# Designing a minibinder against a MerR-type domain

The target is an HTH merR-type domain-containing protein from Lactobacillales.

Target sequence: MSTMEYTVQQLAKLSGVSKRTLHYYDEIDLLKPKAIRSNGYRIYGSEEVTRLQQILFFKSFGLSLIEIQTIMAQDKVTIYQTLQSQQMKLIQQKISLEQQIQALAKYNKNTKEK

Starting binder sequence: MEELRAMKRILEALMKSIRRMRKAGKTIYKALLDWAKAMGSKEKEEEVRRNEKEFNSELFSLFRKVMEMYEEVEEELEELQ

In silico complex, binder last:
């Protein structure tokens, strides 16, 4: 989808990220616009949308912006290993949840048998 | 009655946690699969697909257990009213 272009306002609306956040991402070189038009408006293309989606993906797992910048600068193997680390965190959360559910089931069974 | 209402709230929170985990799993396993393909590794692709299937199966089993307890609590609460 290399032909789609968005202003900062349109990208903010599409992604749910504020215009101020997009300006900040530009300021810290995390997400640069594709071009700046003669009227001063920032333009974001499909590659920039994909990159924003990757940023938001990592942010949803609680990574700091510094951590996200470090990951996004790395090669594909390193990115995959970082994703595997997030997978392991998710699995640990599931195991903790299983233990909670098992404890509740045991508690409920014990109260009914009395 | 307070014990049953507390249990109901706990079970509702657990169901919400399972739904959030399912959404997070969809995102993380899709990303893992996309990057395994980008690296050209069929071995990693197969591993990701297997792990996702197992993860979803385990979440479904947990959700069923919580739903069964939730339905029991709701029935007990209705009988007390």

All structures and effects on binding described here are computed predictions, not measurements.

## The face of the binder's first helix

Predicted affinity decreases following Leu32→His/Glu72→Gln in the binder. Leu32 lies against target Tyr80, Leu83, Gln84 and Gln87; histidine hydrogen-bonds to the Leu83 backbone but gives up Tyr80 and Gln84. On the second helix, Gln72 trades a salt bridge to target Lys112 for a hydrogen bond. Lost packing or lost charge pairing could be responsible, and the starting design remains the parent.

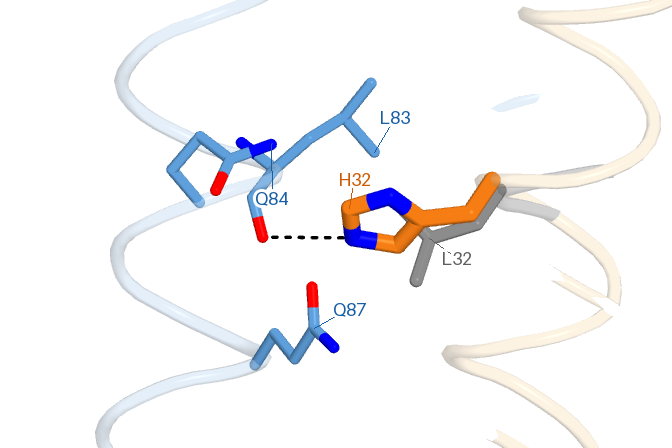
Binder Leu32→His beside target Leu83, Gln84 and Gln87, with the old binder overlaid on the new pose (old side chain gray, new orange, target blue). These views use one predicted model apiece and draw its polar contacts as dashes; the discussion ignores those that don't recur across predictions.

When introduced into this binder, Glu3→Met/Met21→Thr/Leu32→Val severely impairs predicted binding. Met3 reaches target Tyr107, but the other two side chains shrink. Met21 spans target Leu90, Gln93, Lys94 and Leu97, whereas threonine only hydrogen-bonds to Gln93, and Val32 loses target Gln84 and Gln87. These short, branched residues probably leave the interface underfilled.

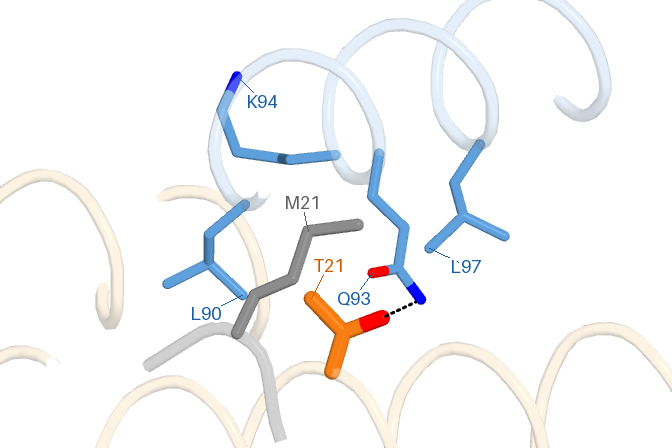
Binder Met21→Thr with target Leu90, Gln93, Lys94 and Leu97.

Leu14→Phe is expected to leave affinity essentially intact. Leucine touches only target Ile101, while the ring also reaches Leu97, Gln100 and Leu104. Broader contact does not translate into a better prediction here, and the parent stays.

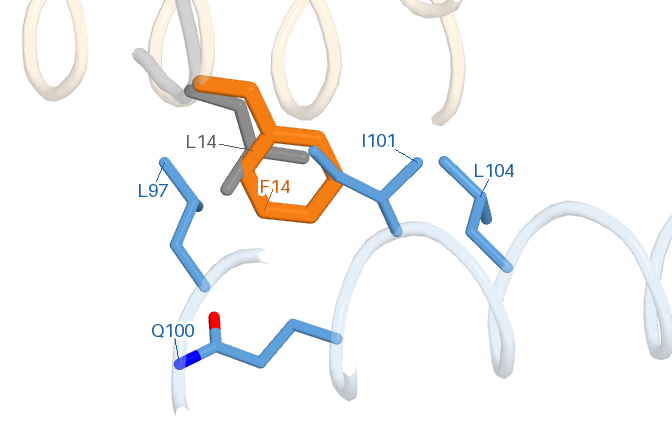
Binder Leu14→Phe with target Leu97, Gln100, Ile101 and Leu104.

The Asp34→Met variant is predicted to gain affinity. Aspartate has no steady partner, but methionine rests against target Gln54, as binder Trp35 now does too. A longer, uncharged side chain plausibly extends the buried surface at this edge. This variant becomes the parent.

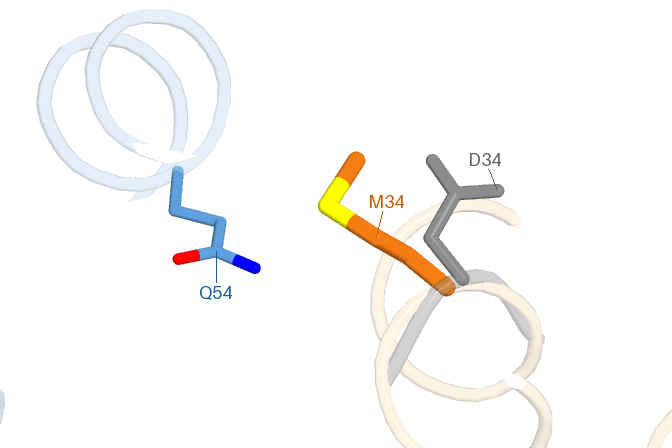
Binder Asp34→Met beside target Gln54, with the old binder overlaid on the new pose.

## The second helix and the binder's ends

Modelled affinity falls following Val48→Tyr. On the second helix, valine nestles against target Tyr80. Tyrosine hydrogen-bonds to it instead, while binder Leu32 loses target Tyr80 and Gln84. The larger ring may disturb neighbouring packing that is worth more than the new bond.

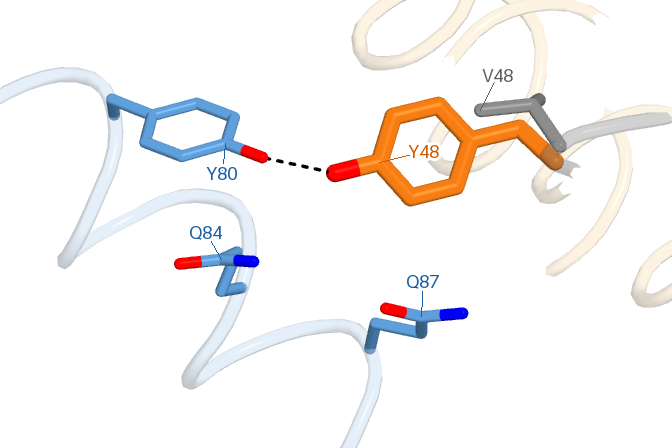
Binder Val48→Tyr with target Tyr80, Gln84 and Gln87, the old binder overlaid on the new pose.

Introducing Leu11→Tyr/Glu58→Gln/Met69→Thr has little effect on predicted binding. Tyr11 exchanges contact with target Leu104 for a hydrogen bond to Asn108, and Gln58 hydrogen-bonds to target Lys94 in place of a salt bridge. Thr69 leaves target Ala105 and only grazes Asn108. Either these positions are tolerant or the changes offset one another; none is retained.

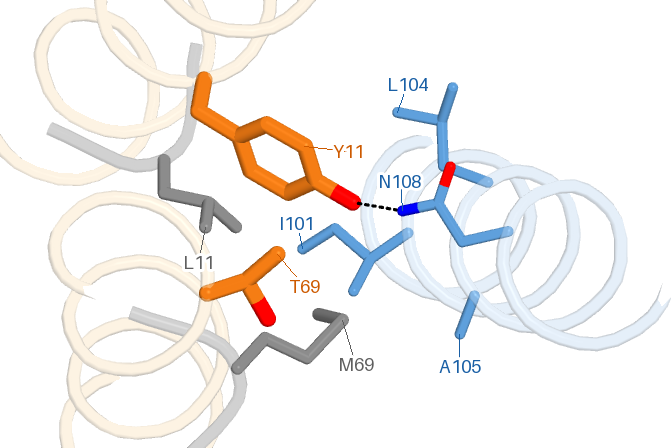
Binder Leu11→Tyr/Met69→Thr with target Ile101, Leu104, Ala105 and Asn108.

## Along the target's helical surface

Leu14→Phe/Thr27→Leu/Ala31→Gly is expected to raise affinity. Phe14 again covers target Leu97, Gln100, Ile101 and Leu104. Leu27 keeps the threonine's contact with target Phe61 but not Phe57. Gly31 only brushes target Phe57 and Leu83, which alanine packed against, and binder Trp35 now reaches Phe57.

Removing a methyl group may let the helices settle together differently. Since Leu14→Phe alone made little difference earlier, the gain probably involves the other replacements or the combination. All three enter the parent.

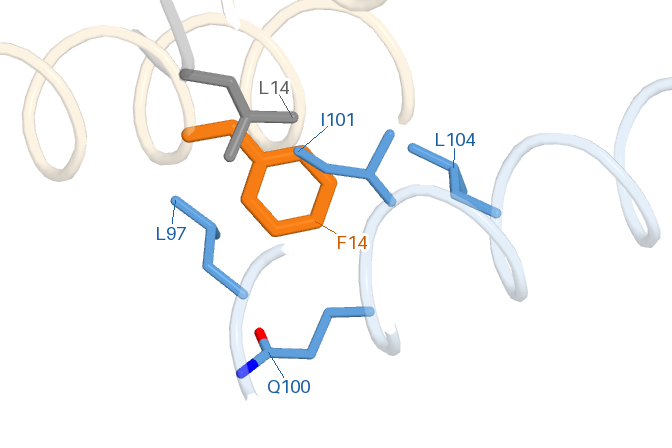
Binder Leu14→Phe with target Leu97, Gln100, Ile101 and Leu104.

The Met21→Gln variant is predicted to keep roughly the parent's affinity. Glutamine loses target Leu90 and Leu97 but still lies along Gln93 and Lys94, adding a hydrogen bond to Gln93. It has more reach than threonine, which may let polar contact compensate for lost hydrophobic contact. The parent keeps methionine.

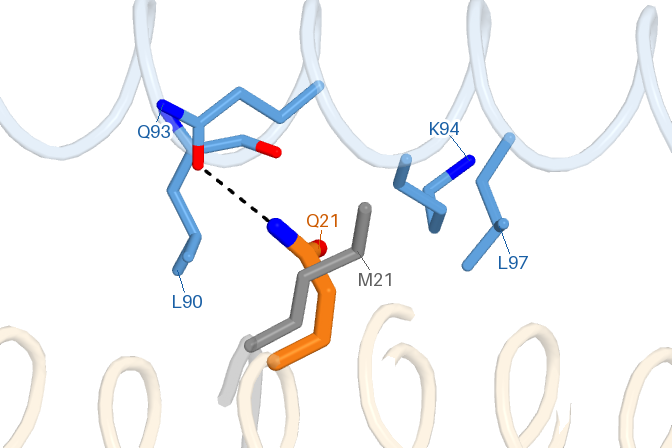
Binder Met21→Gln with target Leu90, Gln93, Lys94 and Leu97.

Computed affinity decreases following Tyr29→His/Met39→Ala/Leu62→Asn. His29 barely maintains the tyrosine's contact with target Gln87, and Ala39 loses all of methionine's partners, target Lys76, Val77 and Tyr80. Asn62 still meets target Glu98 and Ile101, but sets a polar amide against the isoleucine. Each change reduces nonpolar surface, so any could contribute.

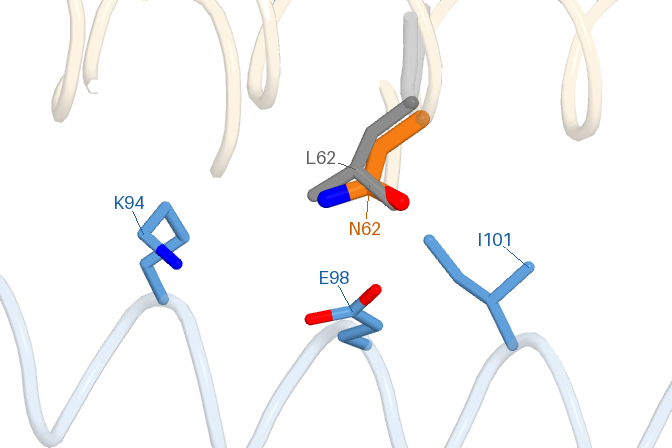
Binder Leu62→Asn with target Lys94, Glu98 and Ile101.

## Around target Phe57 and Tyr80

When introduced alone, Met39→Leu has no clear effect on predicted binding. Leucine preserves the contacts with target Lys76, Val77 and Tyr80, suggesting that hydrophobic bulk matters here more than exact shape. The parent is unchanged.

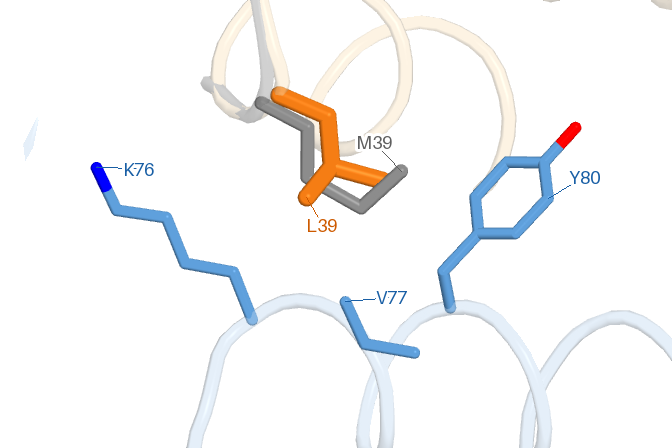
Binder Met39→Leu with target Lys76, Val77 and Tyr80.

Ile28→Phe/Leu32→Phe/Ala36→Gly is expected to lower affinity sharply. Phe28 gains target Phe61 and loses Gln87, Phe32 keeps leucine's four partners, and position 36 still just skims target Tyr80. Nearby, binder Lys30 loses target Phe57, and Trp35 loses both Phe57 and Tyr80. The two rings may prop the surfaces apart, or glycine may loosen the helix.

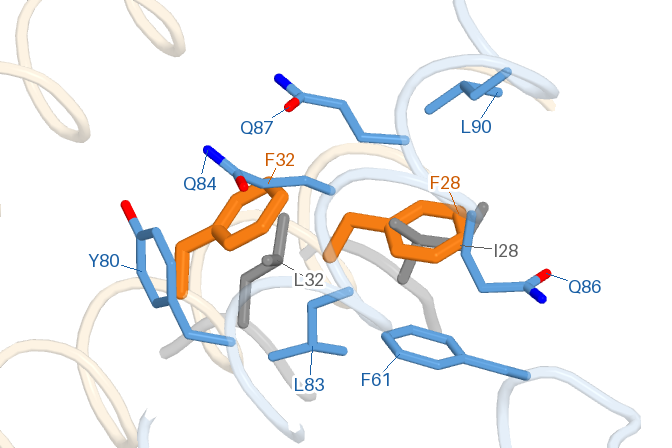
Binder Ile28→Phe/Leu32→Phe with target Phe61, Tyr80, Leu83, Gln84, Gln86, Gln87 and Leu90.

The Gly31→Ile/Lys44→Tyr variant is predicted to lose much of its affinity. Isoleucine presses into target Phe57, Phe58 and Leu83, where glycine made little contact. Tyr44 keeps lysine's packing on target Tyr80 and adds a hydrogen bond. Yet binder Leu32, Met34 and Trp35 lose target Gln84, Gln54 and Phe57, respectively. Crowding at position 31 is a plausible cause, though it cannot be separated from the effect of Tyr44.

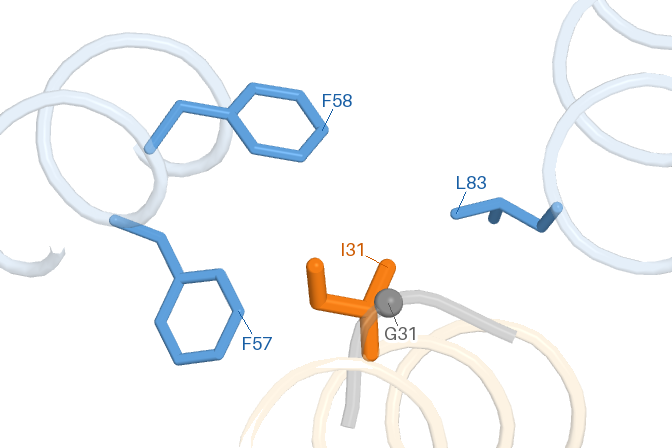
Binder Gly31→Ile with target Phe57, Phe58 and Leu83.

Predicted affinity increases following Trp35→Tyr/Ala38→Leu. Tyrosine gives up target Phe57 and Leu83, but retains Gln54, Phe58, Lys76, Ile79 and Tyr80 and forms a hydrogen bond to Gln54. Leu38 loses alanine's backbone hydrogen bond to target Lys76 while packing against both Lys76 and Gln54. A slimmer ring with a polar tip and a larger neighbour seem to suit this partly polar patch. The pair is carried into the parent.

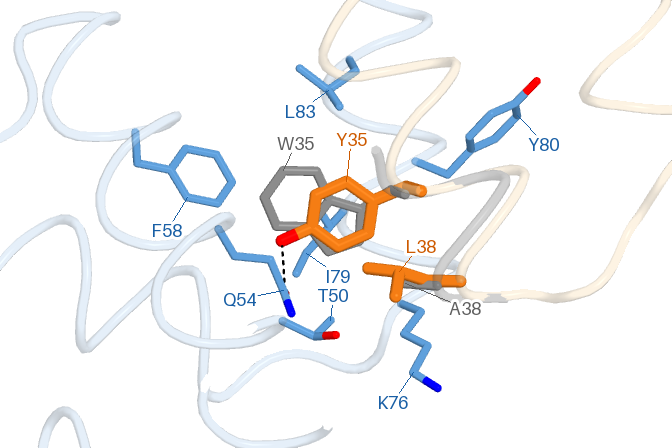
Binder Trp35→Tyr/Ala38→Leu with target Thr50, Gln54, Phe58, Lys76, Ile79, Tyr80 and Leu83.

## The two ends of the first helix

Introducing Met7→Leu leaves modelled binding about the same. Leucine keeps target Leu104 but loses Tyr107 and Asn108, and binder Glu3 no longer hydrogen-bonds to Tyr107. These peripheral contacts appear to contribute little. Methionine stays.

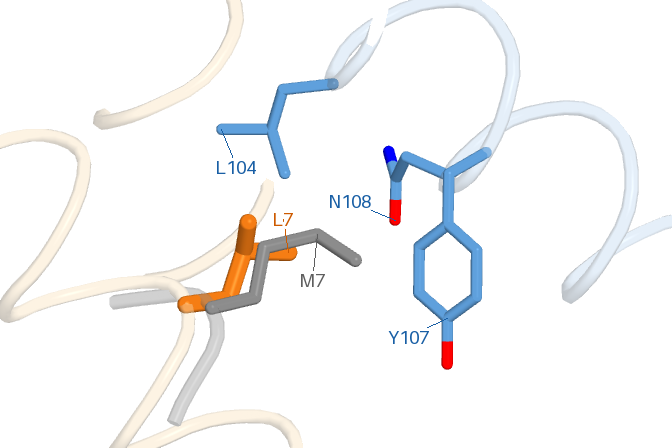
Binder Met7→Leu with target Leu104, Tyr107 and Asn108.

Tyr35→Val is expected to lower affinity. Valine still touches target Lys76, Ile79 and Tyr80, but loses Phe58 and Gln54, including the hydrogen bond. The site seems to need the reach that tyrosine and tryptophan both provide.

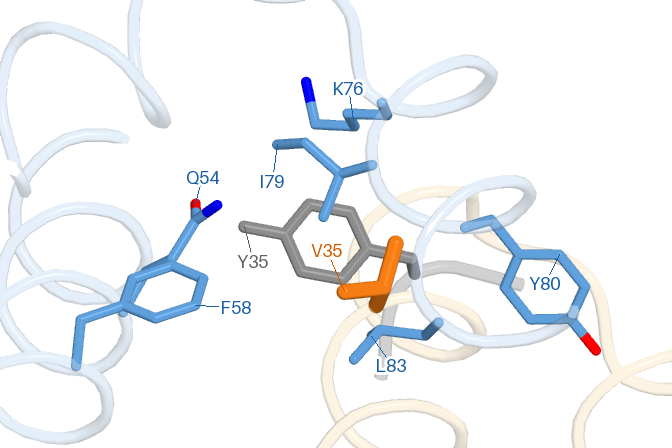
Binder Tyr35→Val with target Gln54, Phe58, Lys76, Ile79, Tyr80 and Leu83.

The Ala36→Phe variant is predicted to suffer a large loss of affinity. The ring packs against target Tyr80, which alanine hardly touches, but binder Tyr35 loses target Gln54 entirely and Leu32 loses Gln84. The added bulk probably displaces these neighbours, so the parent is retained.

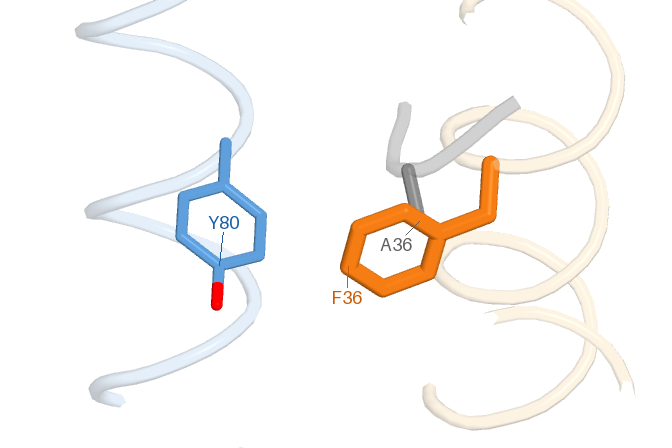
Binder Ala36→Phe beside target Tyr80.

## What the target wants from a binder

The best design carries Leu14→Phe/Thr27→Leu/Ala31→Gly/Asp34→Met/Trp35→Tyr/Ala38→Leu. Its predicted binding is far better than that of the starting design, and its interface is modelled with confidence.

Final binder sequence: MEELRAMKRILEAFMKSIRRMRKAGKLIYKGLLMYAKLMGSKEKEEEVRRNEKEFNSELFSLFRKVMEMYEEVEEELEELQ

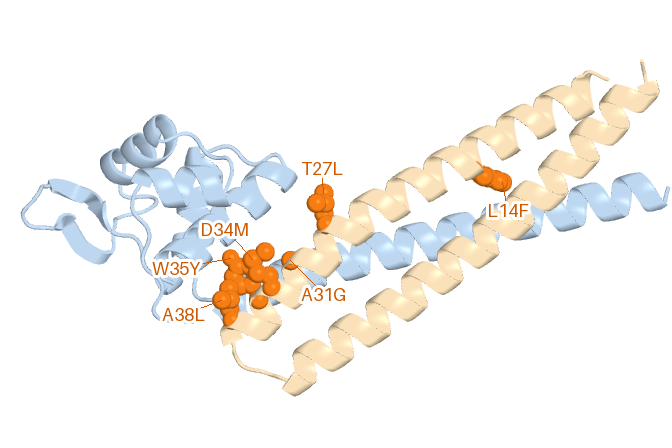
The final complex, with the target pale blue, the binder pale orange and side chains that differ from the start as orange spheres.

The predictions favor an interface carried mainly by the binder's first helix. Facing target Gln54, Phe58 and Lys76, they favor methionine at binder position 34 and an aromatic residue at 35, best of all tyrosine paired with Leu38. Position 39 takes methionine or leucine. Binder Ile28 and Leu32 fit the surface from target Tyr80 to Leu90, and every variant altering them fares worse, although always alongside other replacements.

Farther along, the predictions favor a long side chain at binder position 21 and nonpolar cover for target Leu97 and Ile101, supplied by binder Phe14, Ile18 and Leu62. Positions 7, 11, 58 and 69 appear more forgiving.

They disfavor bulky rings at binder positions 36 and 48, beside target Tyr80, and probably any large residue at 31, beside target Phe57. A new contact or hydrogen bond tends not to help when it costs the neighbouring residues their packing.